# Fitting an antibody to the helices of a sulfurtransferase

The surface this antibody covers on its target, a bacterial sulfurtransferase, is mostly helical. It mixes acidic side chains with hydrophobic ones and a few lysines and arginines.

Target sequence: MASIEVGGQTIELDEEGYLIDLGSWTREIGEALAKEEDVELTDEHWNIIDFLREYYEEYQIAPAVRVLTKAVKKRLGKDKGNSKYLYSLFPYGPGKQACKYAGLPKPTGCV

Starting antibody Fv: VH: QVQLVQSGAEVKKPGASVKVSCKAFGYNFTTSEIHWVRQAPGQGLEWVGWINASSGETNYAQKFQGRVTMTRDTSISTAYMELSRLRSDDTAVYYCARALILLPRFTIWGQGTMVTVSS VL: DIQMTQSPSSVSASVGDRVTIACRASESVDDDLNWYQQRPGKAPQLLIYAANVLKSGVPSRFSGSGSGTDFTLTINSLQPEDFATYYCQQSKSSPWTFGGGTKLEIK

In silico complex, binder last:
Amino acid sequence: MASIEVGGQTIELDEEGYLIDLGSWTREIGEALAKEEDVELTDEHWNIIDFLREYYEEYQIAPAVRVLTKAVKKRLGKDKGNSKYLYSLFPYGPGKQACKYAGLPKPTGCV
Amino acid sequence: QVQLVQSGAEVKKPGASVKVSCKAFGYNFTTSEIHWVRQAPGQGLEWVGWINASSGETNYAQKFQGRVTMTRDTSISTAYMELSRLRSDDTAVYYCARALILLPRFTIWGQGTMVTVSS
Amino acid sequence: DIQMTQSPSSVSASVGDRVTIACRASESVDDDLNWYQQRPGKAPQLLIYAANVLKSGVPSRFSGSGSGTDFTLTINSLQPEDFATYYCQQSKSSPWTFGGGTKLEIK
């Protein structure tokens, strides 16, 4: 029932706003999904989104939040390796928002 | 498809400079580091340095300090390595390799660029 | 700089054999240890990262173990396509140094 328009193409979404055809995902679609929730994706957001996409490719599941914060802490420092930083980027829930914008399935393991 | 494509082979004289390009396809270039690794004929892998594709920050192995410069052009998703004052022991295949900023490993490698330094 | 020492520098083995390659870091690299395979004339390819995690698509006969300073790569039931040179690499701190390599020859 839900959809958005991206580049003149209608993109089908589930009732929670997640992409139905995961294989159709593009950066432009990710940006459009974020814009629907008033999030403008910066390089900082993309660091998280690209991590989630690579992690999902390897494990076929989204990482737990603690796995994500550990990776951020190790590479970007402890002032960013915490949930406060993640919520500053994804105010409605880092797991849910980041997976949505990454074109990944609704998270079961990162609530 | 995600890949790194490097410029072609170079033949140089001692004292010259070489600039190798590495163009990224199929991913967000600015969320990555581009590392440069060389391999002399019959030898192992040697880390040369890296550049942050977003910030342009660089770090070089000490033996290359003062001779290597790494740059990038984000508008064409391309990283560059320039090595100056070449000498014969700089003869090697030079690889670029990608690490995503949060993933400290080389998941994608360029095909390599042979640089030959001879008189 | 963290120095990485591989042993042996070469090994000859038969198809079906178990091969173990050792890698030692001059100081702790925690689990930031990667293994690459390089076939002749090709760029290296990632096999294992974080000491023991197989890259997607890598056969399960490959495994990694260790933490801190001592690491191993094990190939169970060696296959003809495993003829290559193997490199360990630490990615804890710049420079991201490589071991000297282990050339695996199939008899």

Every structure here is modelled and every verdict on binding is predicted from those models, with nothing measured. Antibody residues carry HC (heavy chain) or LC (light chain), and unprefixed residues belong to the target. Numbering runs sequentially along each chain, without an antibody numbering scheme. Each mutant is compared with the current lead, initially the starting design.

## The heavy-chain edge and the light-chain loops

Problem: HC N28, in CDR-H1, rests against R27 and hydrogen-bonds to it. What does N to R at position 28 do?

Solution: It is expected to make little difference and is not kept. HC R28 forms salt bridges with E31 and D43 and lies against W46, while HC I101 picks up L76. Losing the R27 contacts and the hydrogen bond from HC S54 to D43 may cancel those gains.

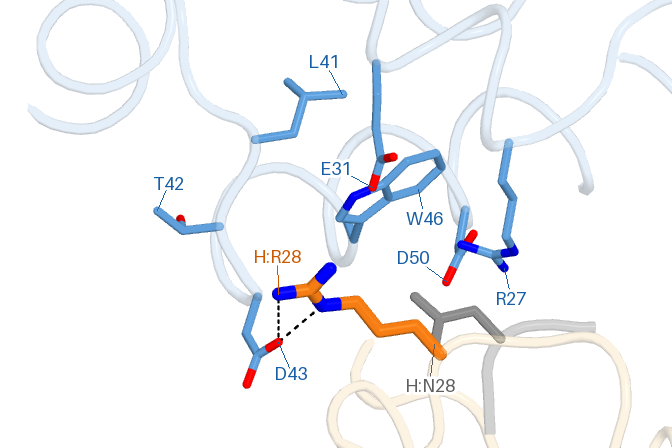
HC N to R at position 28, with the old side chain gray, the new one orange, and target residues including R27, E31, D43 and W46 blue. The close-ups each come from a single predicted structure, whose polar contacts are dashed; some don't hold up in repeat predictions, and the text doesn't count them.

Problem: LC K55, in CDR-L2, forms a salt bridge with E58. What follows from K to N at position 55?

Solution: This is expected to hurt badly. The mutant has no reliable modelled pose, so the missing positive charge near E58 is only a possible cause.

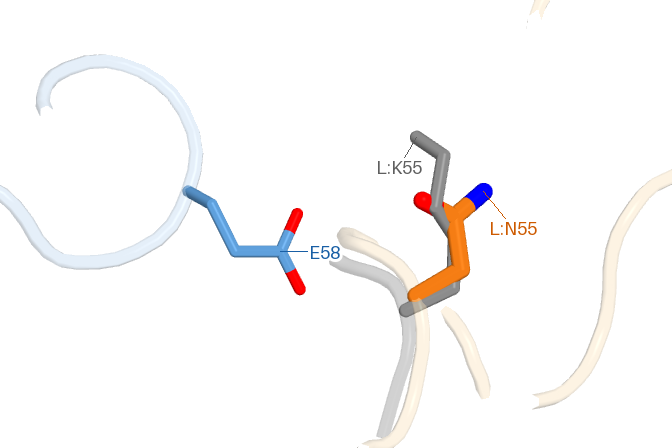
LC K to N at position 55, with target E58.

Problem: HC N28 contacts R27, HC T31 meets W46 and D50, and HC L103, in CDR-H3, sits against F51 and E54. How do N to R at position 28, T to S at position 31 and L to F at position 103 fare together?

Solution: The trio is expected to hurt severely. The complex is too uncertain to interpret, and no single substitution can be blamed.

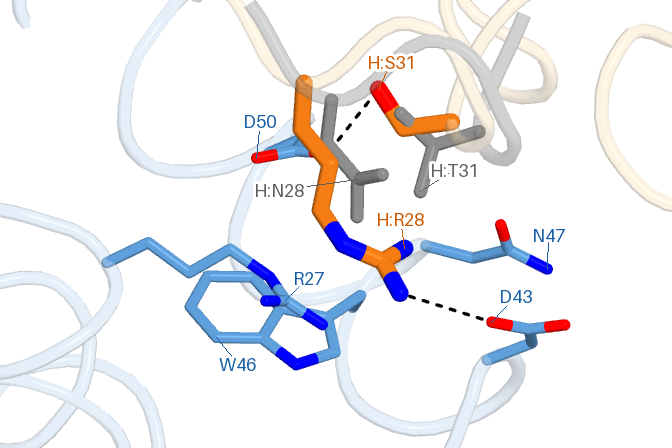
HC N to R at position 28 and T to S at position 31, with target R27, W46 and D50.

Problem: LC D31 in CDR-L1 pairs with K74, LC V53 in CDR-L2 grazes Y59, and LC W96 in CDR-L3 lies against R75. What about D to E at position 31, V to Y at position 53 and W to Y at position 96?

Solution: Together they are expected to hurt greatly, and the starting design stays. No dependable pose emerges to show why.

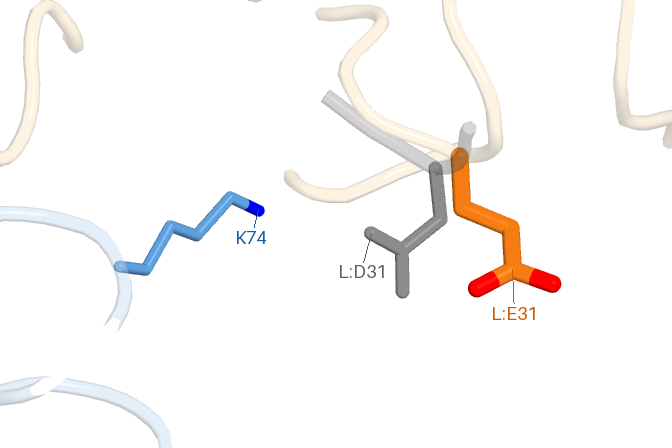
LC D to E at position 31 near target K74, with the mutant overlaid on the earlier design's pose.

## The flanks around R27 and E58

Problem: HC Y27, in CDR-H1, has no consistent target contact. Does Y to N at position 27 matter?

Solution: It is expected to help, and this mutant becomes the current lead. HC N27 settles against the target's R27, and HC L100 gains contact with D50. The smaller side chain may let the loops seat more closely.

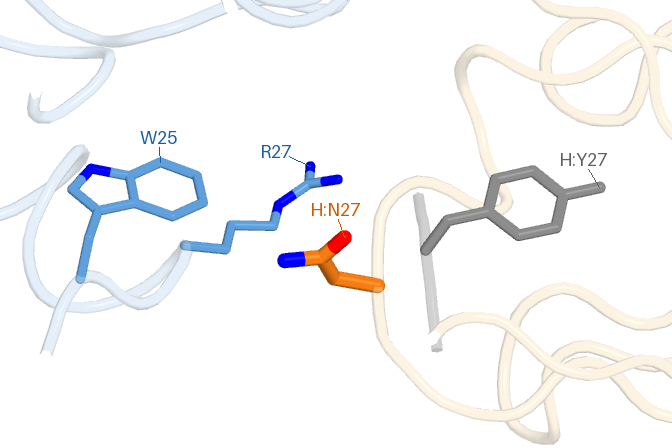
HC Y to N at position 27, with target W25 and R27.

Problem: LC V53 grazes Y59, LC S56 hydrogen-bonds to E58 through its backbone, and LC S91 in CDR-L3 brushes R75. What comes of V to F at position 53, S to R at position 56 and S to V at position 91?

Solution: The set is expected to help, and all three carry forward. LC R56 keeps the backbone bond and adds packing against E58, LC F53 still only grazes Y59, and LC V91 makes no lasting contact. The LC K55 salt bridge disappears, so it seems dispensable here. Arginine plausibly suits this acidic flank, but its contribution is not isolated.

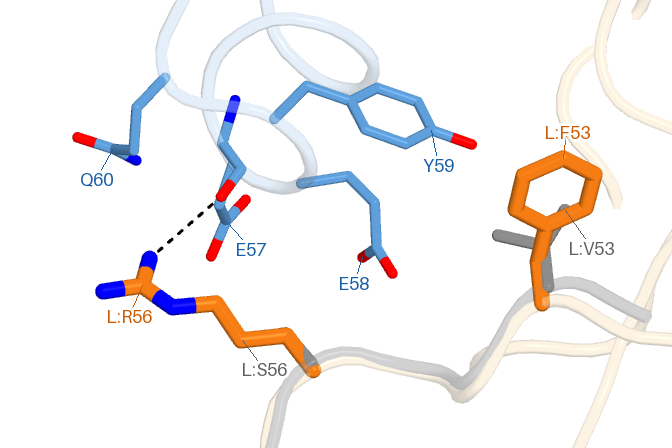
LC S to R at position 56 and V to F at position 53, with target E57 through Q60.

## The acidic helix

Problem: HC R98, in CDR-H3, bridges to E54 in the starting design but only skims it in the current lead. What happens with R to N at position 98?

Solution: The substitution is expected to hurt. HC N98 loses touch with the target, although LC W96 regains R75. A positive charge near E54 may be useful even without close contact.

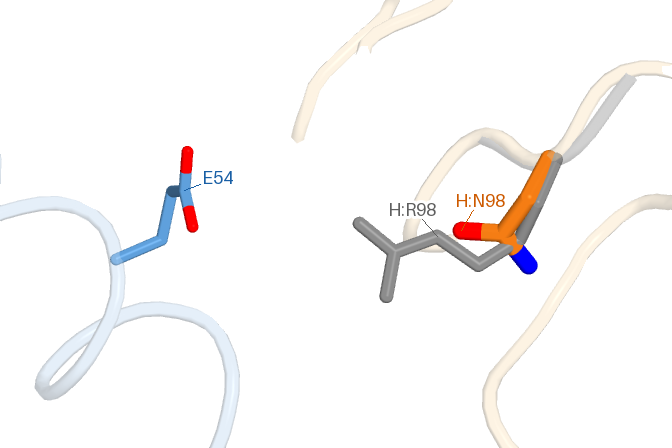
HC R to N at position 98, with target E54.

Problem: LC F53 makes only glancing contact with Y59. How does F to T at position 53 compare?

Solution: It is expected to be neutral, so LC F53 stays. Threonine also just brushes Y59, while LC D31 recovers its bridge to K74. The aromatic ring appears unnecessary here.

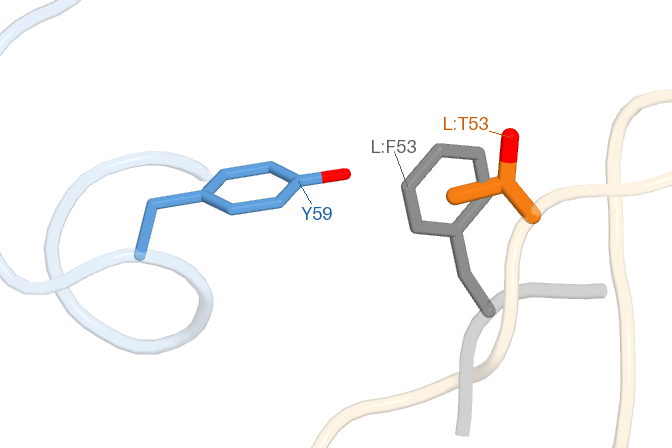
LC F to T at position 53, with target Y59.

Problem: LC L54, in CDR-L2, scarcely reaches E58. What does L to Y at position 54 bring?

Solution: It is expected to hurt. Tyrosine engages E58 no better. LC Y49 loses its hydrogen bond to E58 and HC T31 loses N47, though contacts with K74 and R75 return. The larger ring may shift how the antibody sits.

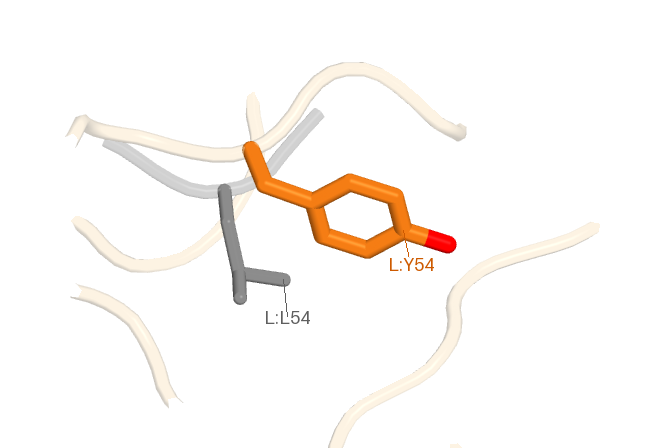
LC L to Y at position 54, with no target residue near enough to draw.

Problem: HC T31 touches W46, N47 and D50, and hydrogen-bonds to D50. What does T to S at position 31 do alone?

Solution: It is expected to help and joins the current lead. HC S31 keeps both interactions with D50 while releasing W46 and N47, and HC N28 now reaches D50 too. Dropping the methyl group while keeping the hydroxyl may improve the fit around that aspartate.

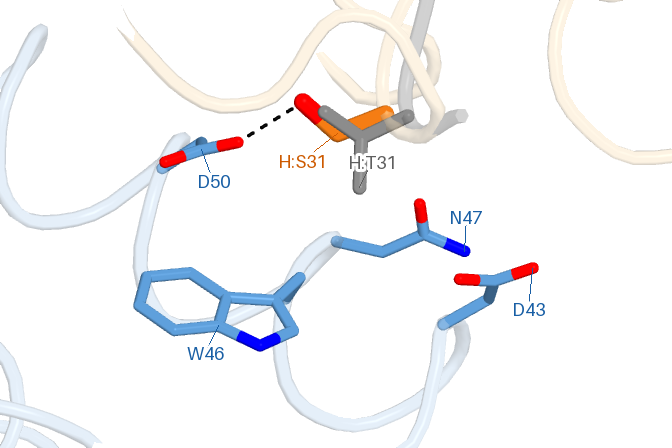
HC T to S at position 31, with target W46, N47 and D50.

Problem: HC L100, in CDR-H3, lies across D50 and E54. How does L to H at position 100 fare?

Solution: Little change is expected, and leucine stays. HC H100 hydrogen-bonds to the backbone of N47 and F51 and presses against both, as well as D50. HC I101 gains contacts too, but HC L102 loses I48 and HC T107 loses its bond to E54, perhaps evening the trade.

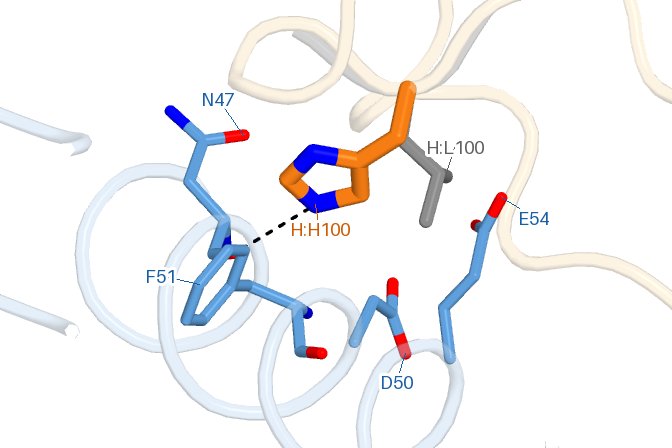
HC L to H at position 100, with target N47, D50, F51 and E54.

## The light chain's charged contacts

Problem: LC D31 forms a salt bridge with K74. What about D to E at position 31 by itself?

Solution: This is expected to leave binding about the same and is not adopted. LC E31 has no stable target contact, suggesting that this bridge contributes little.

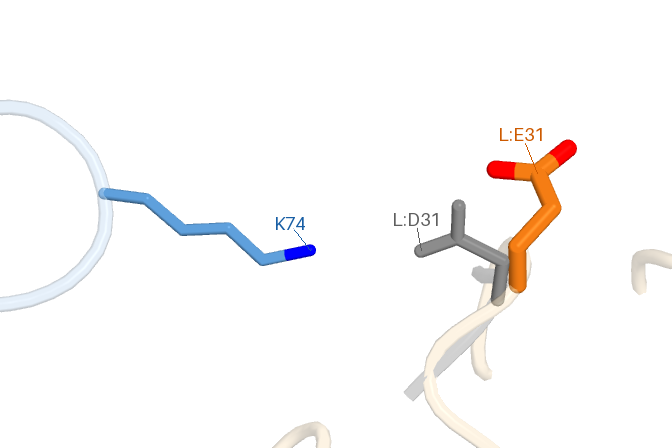
LC D to E at position 31, with target K74.

Problem: LC D31 pairs with K74, LC L54 skims E58, and LC R56 contacts E57, E58 and Q60. What results from D to Y at position 31, L to R at position 54 and R to Y at position 56?

Solution: The combination is expected to hurt sharply and gives no trustworthy pose. Removing the well-connected LC R56 could contribute, but the three effects cannot be separated.

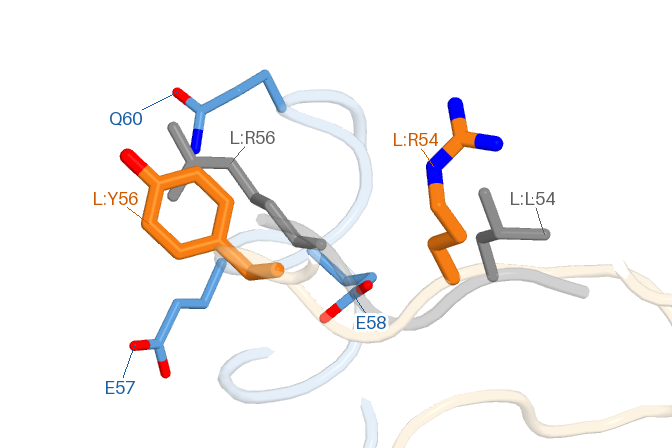
LC R to Y at position 56 and L to R at position 54, with target E57, E58 and Q60.

## The heavy chain around F51 and D50

Problem: HC L103 sits against F51 and E54. What does L to F at position 103 do on its own?

Solution: It is expected to help and is carried forward. HC F103 keeps both partners, and HC R105 gains salt bridges to E54 and E58, as hydrogen bonds from HC T107 and LC Y49 disappear. The ring may fit F51 better and position the loop for those bridges.

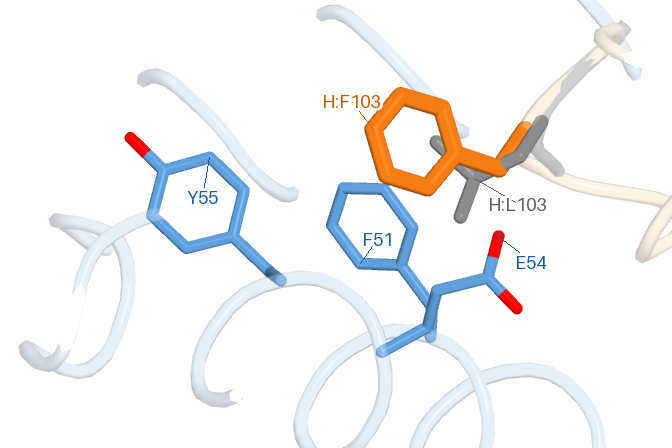
HC L to F at position 103, with target F51, E54 and Y55.

Problem: HC N28 now rests against D50. How does N to R at position 28 behave in this setting?

Solution: Here it is expected to hurt, so asparagine stays. HC R28 touches D50 without the salt bridges it makes in the starting background, perhaps leaving its bulk uncompensated.

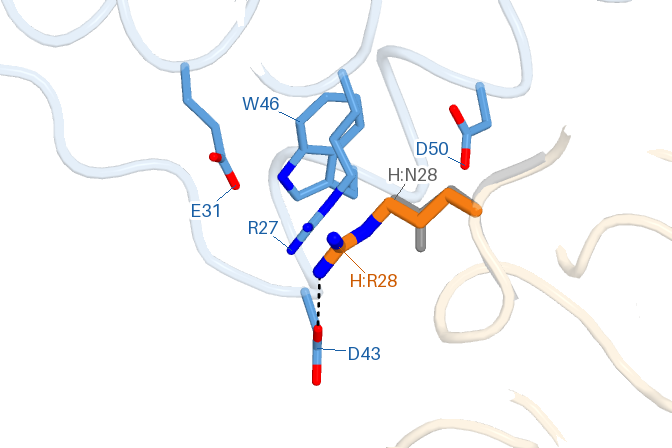
HC N to R at position 28, with target R27, E31, D43 and D50.

## What this surface wants

The best design is predicted to bind far better than the start. It carries HC N27, S31 and F103, together with LC F53, R56 and V91.

Final sequence: VH: QVQLVQSGAEVKKPGASVKVSCKAFGNNFTSSEIHWVRQAPGQGLEWVGWINASSGETNYAQKFQGRVTMTRDTSISTAYMELSRLRSDDTAVYYCARALILFPRFTIWGQGTMVTVSS VL: DIQMTQSPSSVSASVGDRVTIACRASESVDDDLNWYQQRPGKAPQLLIYAANFLKRGVPSRFSGSGSGTDFTLTINSLQPEDFATYYCQQVKSSPWTFGGGTKLEIK

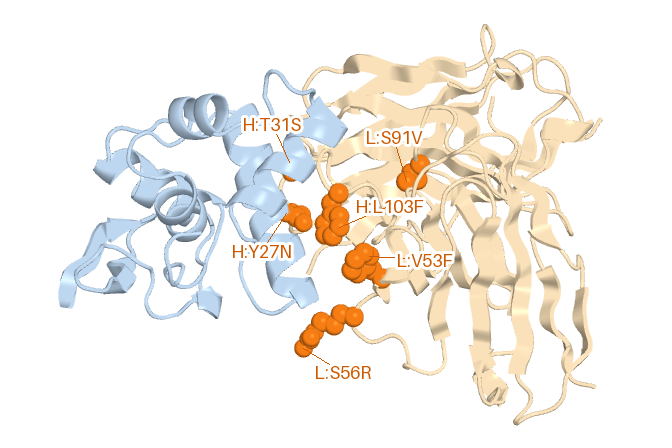
The final complex, with the target pale blue, the antibody pale orange and the substituted side chains as orange spheres.

The predictions favor a hydrophobic CDR-H3 center: HC L102 nestles among I48, F51, V72 and L76, with aromatic HC F103 against F51. Around it, they favor complementary charges. HC R98, HC R105 and LC R56 face the acidic E54 and E58 stretch. HC E33 pairs with R75 and LC D32 with K74, though no mutant tests those two. In CDR-H1, small polar residues are preferred, with HC N27 near the target's R27, and HC N28 and HC S31 at D50.

The predictions argue against asparagine in place of HC R98 or LC K55, tyrosine in place of LC L54, and arginine in place of HC N28 once that residue meets D50. Extra polar contacts do not guarantee a predicted gain, and context matters: HC S31 and HC F103 belong to an unfavorable triple mutant, yet each is expected to help when added singly to a later lead.